# Editing a nanobody against LuxU

The site on LuxU, a phosphorelay protein from Vibrio brasiliensis, poses a problem of mixed chemistry. Its helices and loops set tyrosine rings and small aliphatic groups among charged and hydroxyl side chains, so a binder has to cover nonpolar surface without stranding polar groups. All structures and binding outcomes here came from computation, and none was measured.

Target sequence: MEYSCTELNYLINNVCFGNEADAMSLIKNLRSEILALGICCDPTSQSFVSIEDISSRKHKLVGSSGLLGLFSLSKYLREIVFIDGQFEYNYYTFVASIRAIISYLDELIRQLGKGKSYRCTCHIE

Starting nanobody: QVQLVESGGGLVQVGGSLRLSCVVSGSISDIYAIGWYRQAPGKRREMVADILTGDFIFYAGSVKGRFTISRDNAKKTSYLQMNNVKPEDTGVYYCRLLSYDIYWGQGTQVTVSS

Computed backbone of the complex, before any changes:
């Protein structure tokens, strides 16, 4: 997943009605939920949960990211597969995916921190 | 731009063998997983075999002991050796690469004739 000016502008303008602080808060909350799901996938964690609960939480994140207009993230999450009885596969696969997801979210945060004048050029149409 | 090109699909008799290949082209910084998924008509796409970072290999229970996944890093190629094929192995086989993006090949048809 690469940074999308179109997706960030949609979040700011269409979801947050121009409020960049709200956009920042929503991205940071989503970032925290992704990390929490990683802990739930860890079979050594006290927060480790069933495949049904992991899949349900991922499905909710697919929906949340889609409602925020973060369609690249929503698509990426939808294509992650959790397999019943394959706890190590699920954990290692999702932990690897966290690198991509956090990199994407941290780039959104970095671009918001620059202010409008310093963001990359986007077509806002 | 990353592209995945599958080859080696076709018609095979029950109990026969087939080898699928997936060539990765383009520039990619990290490969988290490379593997094979399949989709039978009217069913969801399912994992068949996957090689994760650290050379951890996973198989679907239905193919374990019959299929072998391997890779050649110098050729940027993943292989799926399908032995003792069964009618339920019929479907479209997709190469998948998990990285900072998720890449899919166009798929190659495998048909097991009884």
């Amino acid at each position: 997943m690469e940074y999308s000016c179109t997706e960030l502008n949609y979040l700011i303008n269409n979801v947050c009605f121009g409020n960049e602080a709200d956009a920042m808060s929503l991205i940071k909350n989503l970032r925290s939920e992704i990390l929490a799901l990683g802990i739930c996938c860890d079979p050594t964690s006290q927060s480790f949960v069933s495949i049904e609960d992991i899949s349900s939480r991922k499905h909710k994140l697919v929906g949340s990211s889609g409602l925020l207009g973060l369609f690249s993230l929503s698509k990426y999450l939808r294509e992650i597969v959790f397999i019943d009885g394959q706890f190590e596969y699920n954990y290692y696969t999702f932990v690897a995916s966290i690198r991509a997801i956090i990199s994407y979210l941290d780039e959104l945060i970095r671009q918001l921190g620059k202010g409008k004048s310093y963001r990359c050029t986007c077509h806002i149409e | 731009q990353v592209q995945l090109v599958e080859s080696g699909g076709g018609l095979v008799q029950v109990g026969g063998s087939l080898r699928l290949s997936c060539v990765v082209s383009g520039s990619i910084s990290d490969i988290y997983a490379i593997g094979w998924y399949r989709q039978a008509p009217g069913k969801r796409r399912e994992m068949v075999a996957d090689i994760l970072t650290g050379d951890f290999i996973f198989y679907a229970g239905s193919v374990k002991g019959r299929f072998t996944i391997s890779r050649d890093n110098a050729k940027k190629t993943s292989y799926l050796q399908m032995n003792n094929v069964k009618p339920e192995d019929t479907g479209v086989y997709y190469c998948r690469l998990l990285s900072y993006d998720i890449y899919w090949g166009q798929g190659t048809q495998v048909t097991v004739s009884s």

Residues are numbered sequentially along each chain, not by an antibody scheme. Each round edited the incumbent, the best design up to that point, and was compared with it.

## Round 1: D101→L

D101→L, in CDR3, ranked lower than the starting design. The aspartate had hydrogen-bonded to the backbone of target M1, which a leucine side chain cannot do. The variant had no reliable pose, so the cause remained uncertain.

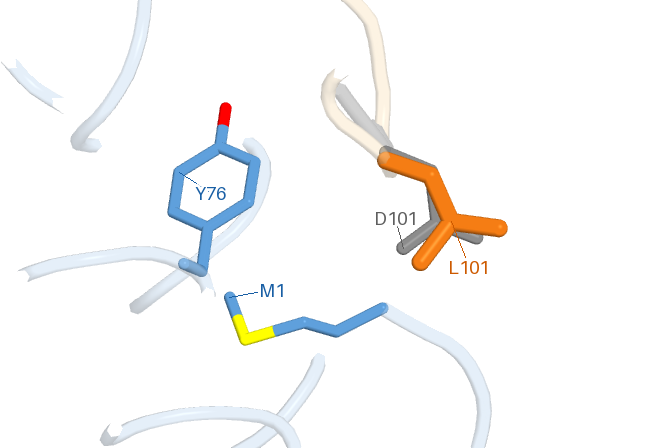
D101→L beside target M1 and Y76, with the old side chain gray, the new one orange and target residues blue. The close-ups each come from a single predicted structure, whose polar contacts are dashed; the text counts only contacts that most of the models share.

## Round 2: L52→N

L52→N, in CDR2, ranked higher and became the incumbent. Leucine had rested against target Y89 and Y92. Asparagine left Y92 but stayed against Y89, and its amide hydrogen-bonded to the Y89 backbone and to target T93, plausibly explaining the gain.

Other contacts shifted too. Binder F56 picked up target E88 and Y89, and binder Y32 reached target S97, while binder Y37 and Y59 lost their hydrogen bonds to target Y89 and Q86.

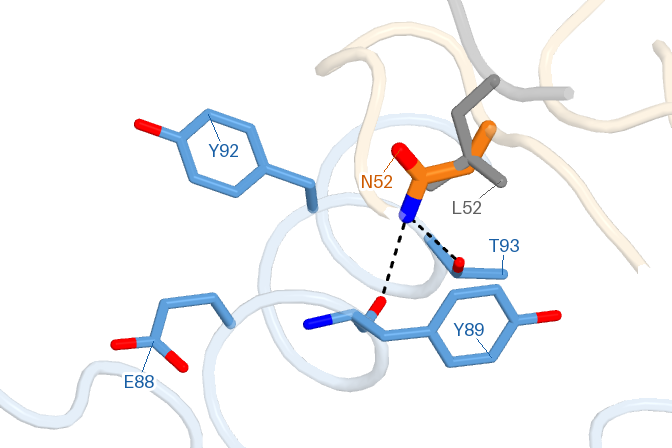
L52→N with target E88, Y89, Y92 and T93.

## Round 3: Y32→L

With Y32→L in CDR1, the design ranked far lower. The tyrosine had lain against target A96 and S97, and no dependable pose emerged without it. A broad ring may cover these small helical residues better than a branched chain.

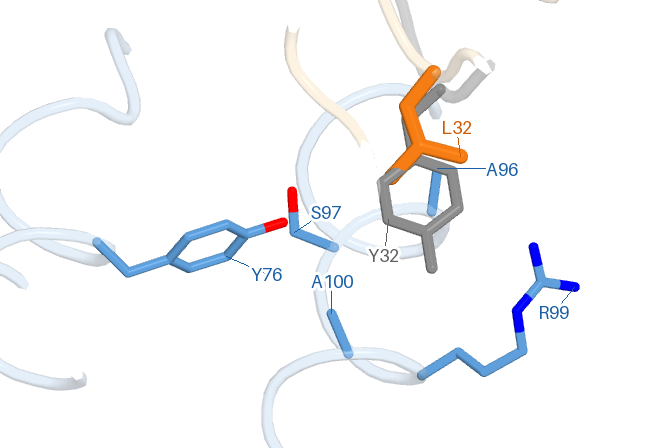
Y32→L with target Y76, A96, S97, R99 and A100.

## Round 4: D50→E

D50→E, in CDR2, ranked lower. Like aspartate, glutamate touched and hydrogen-bonded to target Y89, and a salt bridge even appeared between binder R96 and target E79. The contacts did not explain the drop, though the extra methylene may have made the fit less comfortable.

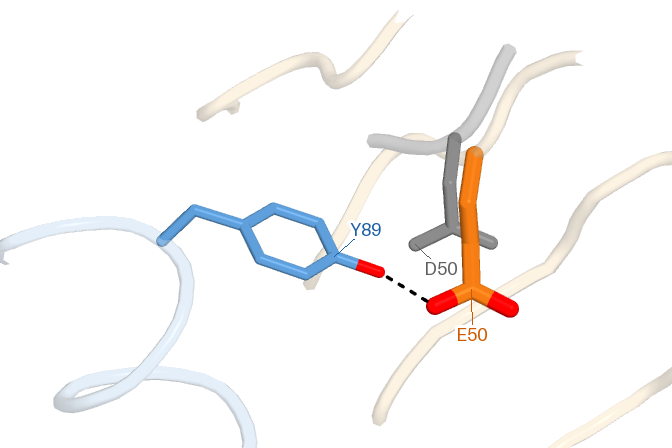
D50→E beside target Y89.

## Round 5: D50→V

D50→V ranked far lower. Valine has no group to accept the hydrogen bond from target Y89, and the complex could not be placed with confidence. Together with the glutamate result, this suggested that both polarity and length mattered here.

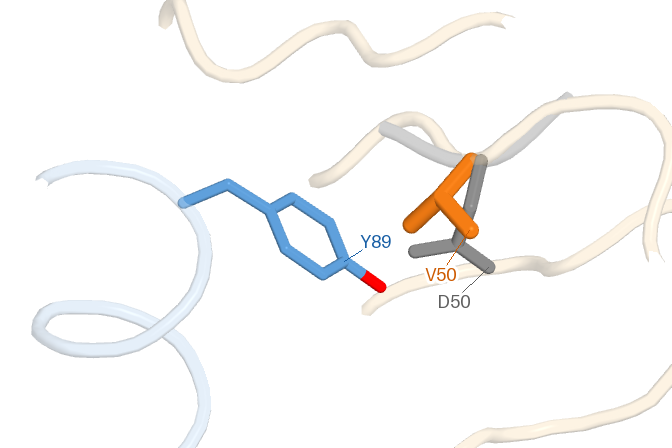
D50→V beside target Y89, with the variant laid onto the earlier design's pose.

## Round 6: F56→L

The CDR2 edit F56→L ranked lower. Leucine touched the same target residues as phenylalanine, E88, Y89 and Y92. Its smaller side chain may have covered them less well, but the unchanged partners left that unresolved.

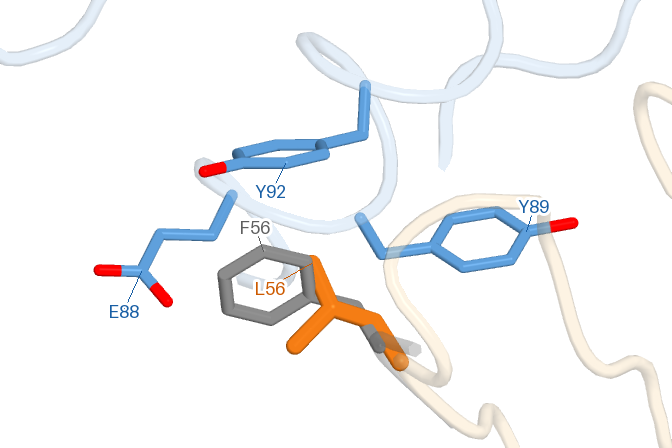
F56→L with target E88, Y89 and Y92.

## Round 7: L98→M

L98→M, in CDR3, also ranked lower. Leucine had touched only target Y76, whereas methionine additionally reached I80, T93 and S97. The wider reach brought no predicted benefit, perhaps because fixing a flexible chain in place carries a cost.

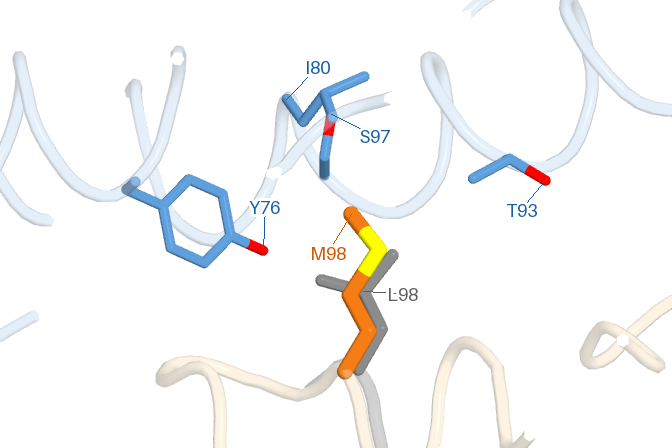
L98→M with target Y76, I80, T93 and S97.

## Round 8: F56→L + D101→G

Together, F56→L + D101→G ranked far lower. Leucine again kept target E88, Y89 and Y92, and binder position 101 only grazed target M1 and Y76, before and after. Since F56→L alone had cost less, glycine seemed to add to the loss, possibly by loosening CDR3.

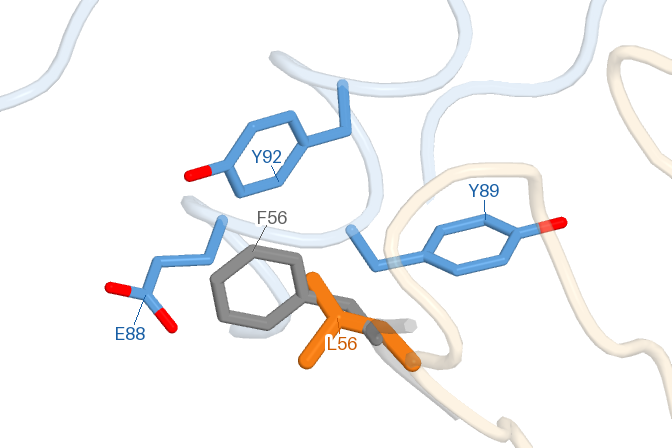
The F56→L edit of this pair, with target E88, Y89 and Y92.

## Round 9: N52→L + F56→R

N52→L + F56→R ranked higher and was carried forward. The restored leucine gave up asparagine's hydrogen bonds and settled against target Y89, Y92 and T93. Arginine kept only Y92 of phenylalanine's partners. In the framework, binder Y37 regained its hydrogen bond to target Y89 and touched V81, while binder M47 reached Y89. Binder F58 lost target I83 and Q86, and binder Y32 lost target S97.

This design differed from the start only by F56→R, yet outranked a design that had beaten the start. Arginine was therefore an improvement alongside L52, perhaps because it can lie along a tyrosine ring while keeping its charge in water.

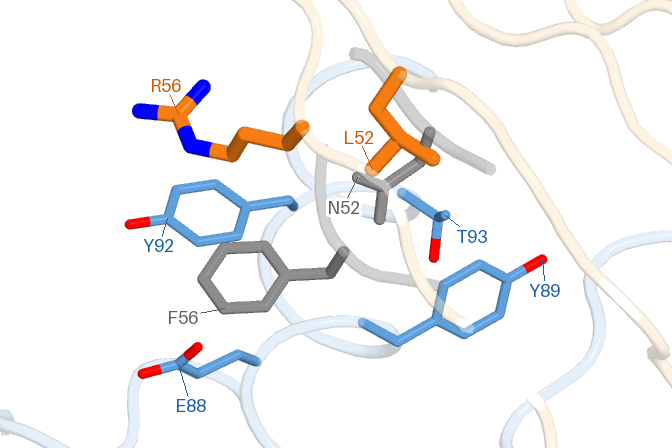
N52→L + F56→R with target E88, Y89, Y92 and T93.

## Round 10: L52→Q

L52→Q ranked far lower than the new incumbent. Glutamine stayed against target Y92 and hydrogen-bonded to T93 but left Y89, and binder D50 lost its bond to that tyrosine. New contacts from binder F58 to target Y92 and binder D101 to target M1 did not compensate. Asparagine had been accepted here, albeit beside F56, so the trouble was probably length and lost Y89 contact more than polarity.

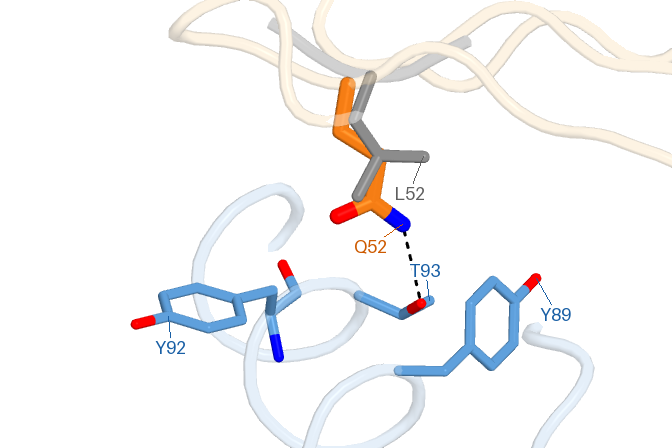
L52→Q with target Y89, Y92 and T93.

## Round 11: L52→E + Y100→T

The pair L52→E + Y100→T ranked far lower. Glutamate hydrogen-bonded to target T93 but abandoned Y89 and Y92. Again the bond from binder D50 to target Y89 disappeared, as did binder Y37's contact with target V81. In CDR3, threonine preserved the backbone hydrogen bond to target M1 but lost the ring's contact with A100. Either edit could have contributed.

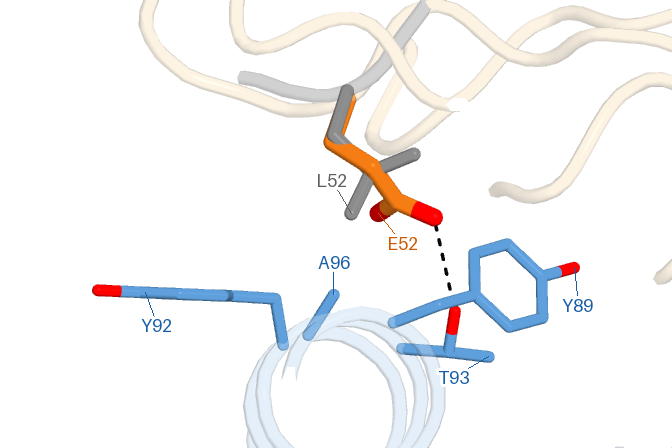
The L52→E edit of this pair, with target Y89, Y92, T93 and A96.

## Round 12: Y32→F

Y32→F ranked higher, making it the incumbent. Phenylalanine lay against target A96 and R99, just as tyrosine had in the previous incumbent, and binder Y100 gained contact with target S103. The ring was apparently the useful part, and removing the hydroxyl may have eased its burial against the helix.

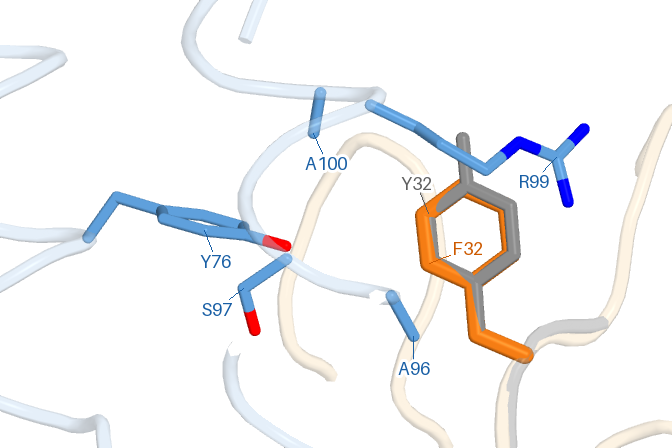
Y32→F with target Y76, A96, S97, R99 and A100.

## Round 13: F32→L + R56→L

Combining F32→L + R56→L left the design ranked far lower. L32 kept target A96 but lost R99, while L56 still touched target Y92 without arginine's charge. Binder L98 gained target Y76 and binder D101 bonded to the target M1 backbone, to no avail. Leucine had fared poorly at each position separately in earlier designs, so both edits were suspect.

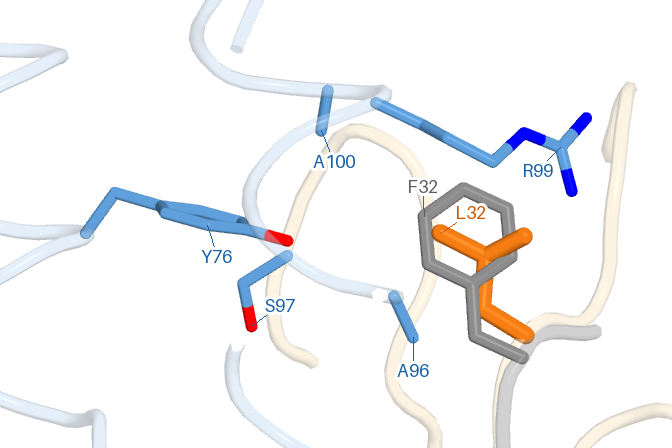
The F32→L edit of this pair, with target Y76, A96, S97, R99 and A100.

## Round 14: D50→L + L52→F

D50→L + L52→F ranked far lower. Both positions had contacted target Y89, but the nanobody now adopted a different pose, with L50 on target L26 and F52 on target S64, L67 and L68. Removing the carboxylate and adding bulk beside it may have spoiled the original fit, though their effects could not be separated.

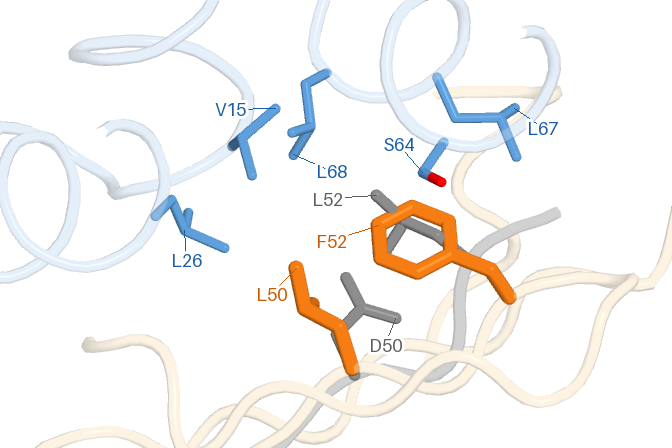
D50→L + L52→F with target V15, L26, S64, L67 and L68, the old binder laid onto the new pose.

## Round 15: D50→Y

D50→Y ranked far lower and yielded no trustworthy pose. Tyrosine can hydrogen-bond, but it is uncharged and much bulkier than the aspartate that had engaged target Y89. Every replacement tried here was consistent with a preference for a short carboxylate.

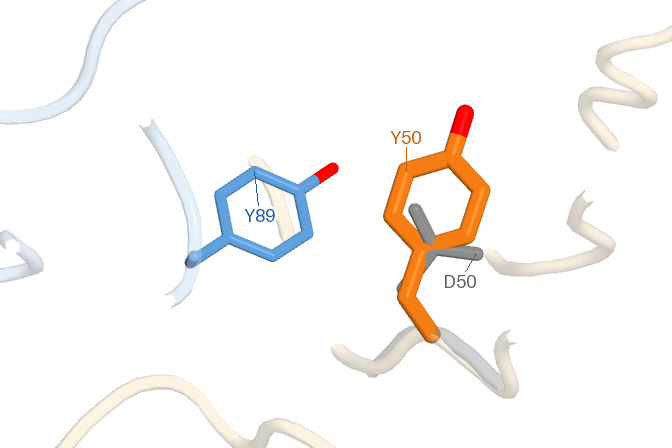
D50→Y beside target Y89, with the variant laid onto the earlier design's pose.

## Round 16: D30→S + F32→L

The CDR1 pair D30→S + F32→L ranked far lower. Aspartate had formed a salt bridge with target R99, whereas serine made no lasting contact. L32 again held target A96 alone, so both positions had let go of R99. Because leucine at 32 had already accompanied large losses, the salt bridge's own value remained unknown.

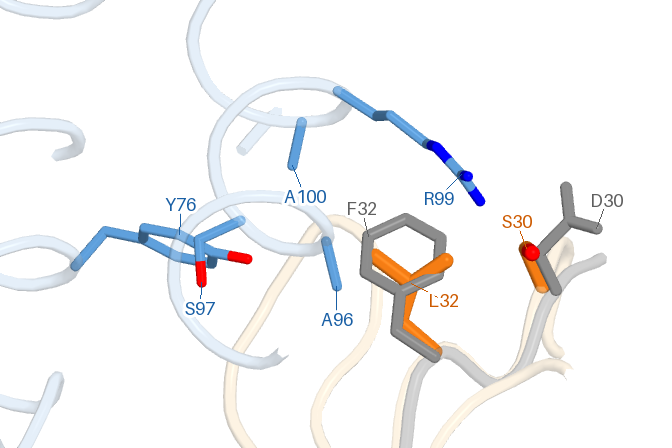
D30→S + F32→L with target Y76, A96, S97, R99 and A100.

## The resulting design

The best design overall came from round 12 and carried Y32→F + F56→R relative to the start. It ranked far higher than the starting nanobody, and its interface was predicted with confidence.

Final nanobody: QVQLVESGGGLVQVGGSLRLSCVVSGSISDIFAIGWYRQAPGKRREMVADILTGDRIFYAGSVKGRFTISRDNAKKTSYLQMNNVKPEDTGVYYCRLLSYDIYWGQGTQVTVSS

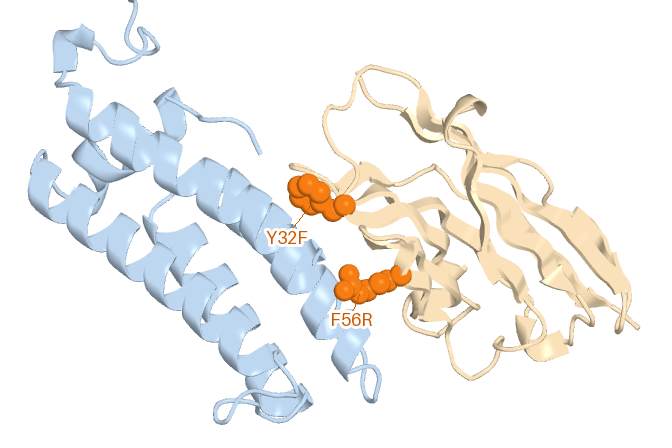
The whole final complex, target pale blue and binder pale orange, with side chains that differ from the start as orange spheres.

## What this target wants

The predictions favor a binder built around target Y89, which was hydrogen-bonded by binder D50 and Y37 and flanked by binder M47, L52 and F58. Position 50 did best as aspartate. Position 52 suited a compact side chain that stayed on Y89, either leucine or, beside F56, asparagine. With L52 in place, arginine at 56 was preferred over phenylalanine against target Y92.

At target A96 and R99, the predictions favor an aromatic ring at binder position 32, ideally phenylalanine, with binder D30 supplying a salt bridge nearby. Binder S99, Y100 and I102 completed the interface, chiefly along target M1, Y76, E79 and A100, and positions 98 and 101 were best left as leucine and aspartate.

The predictions argue against longer or uncharged residues at binder position 50, long polar chains at 52, and leucine at 32 or 56. They also caution against judging an edit by added contacts, since several designs gained partners and still ranked lower.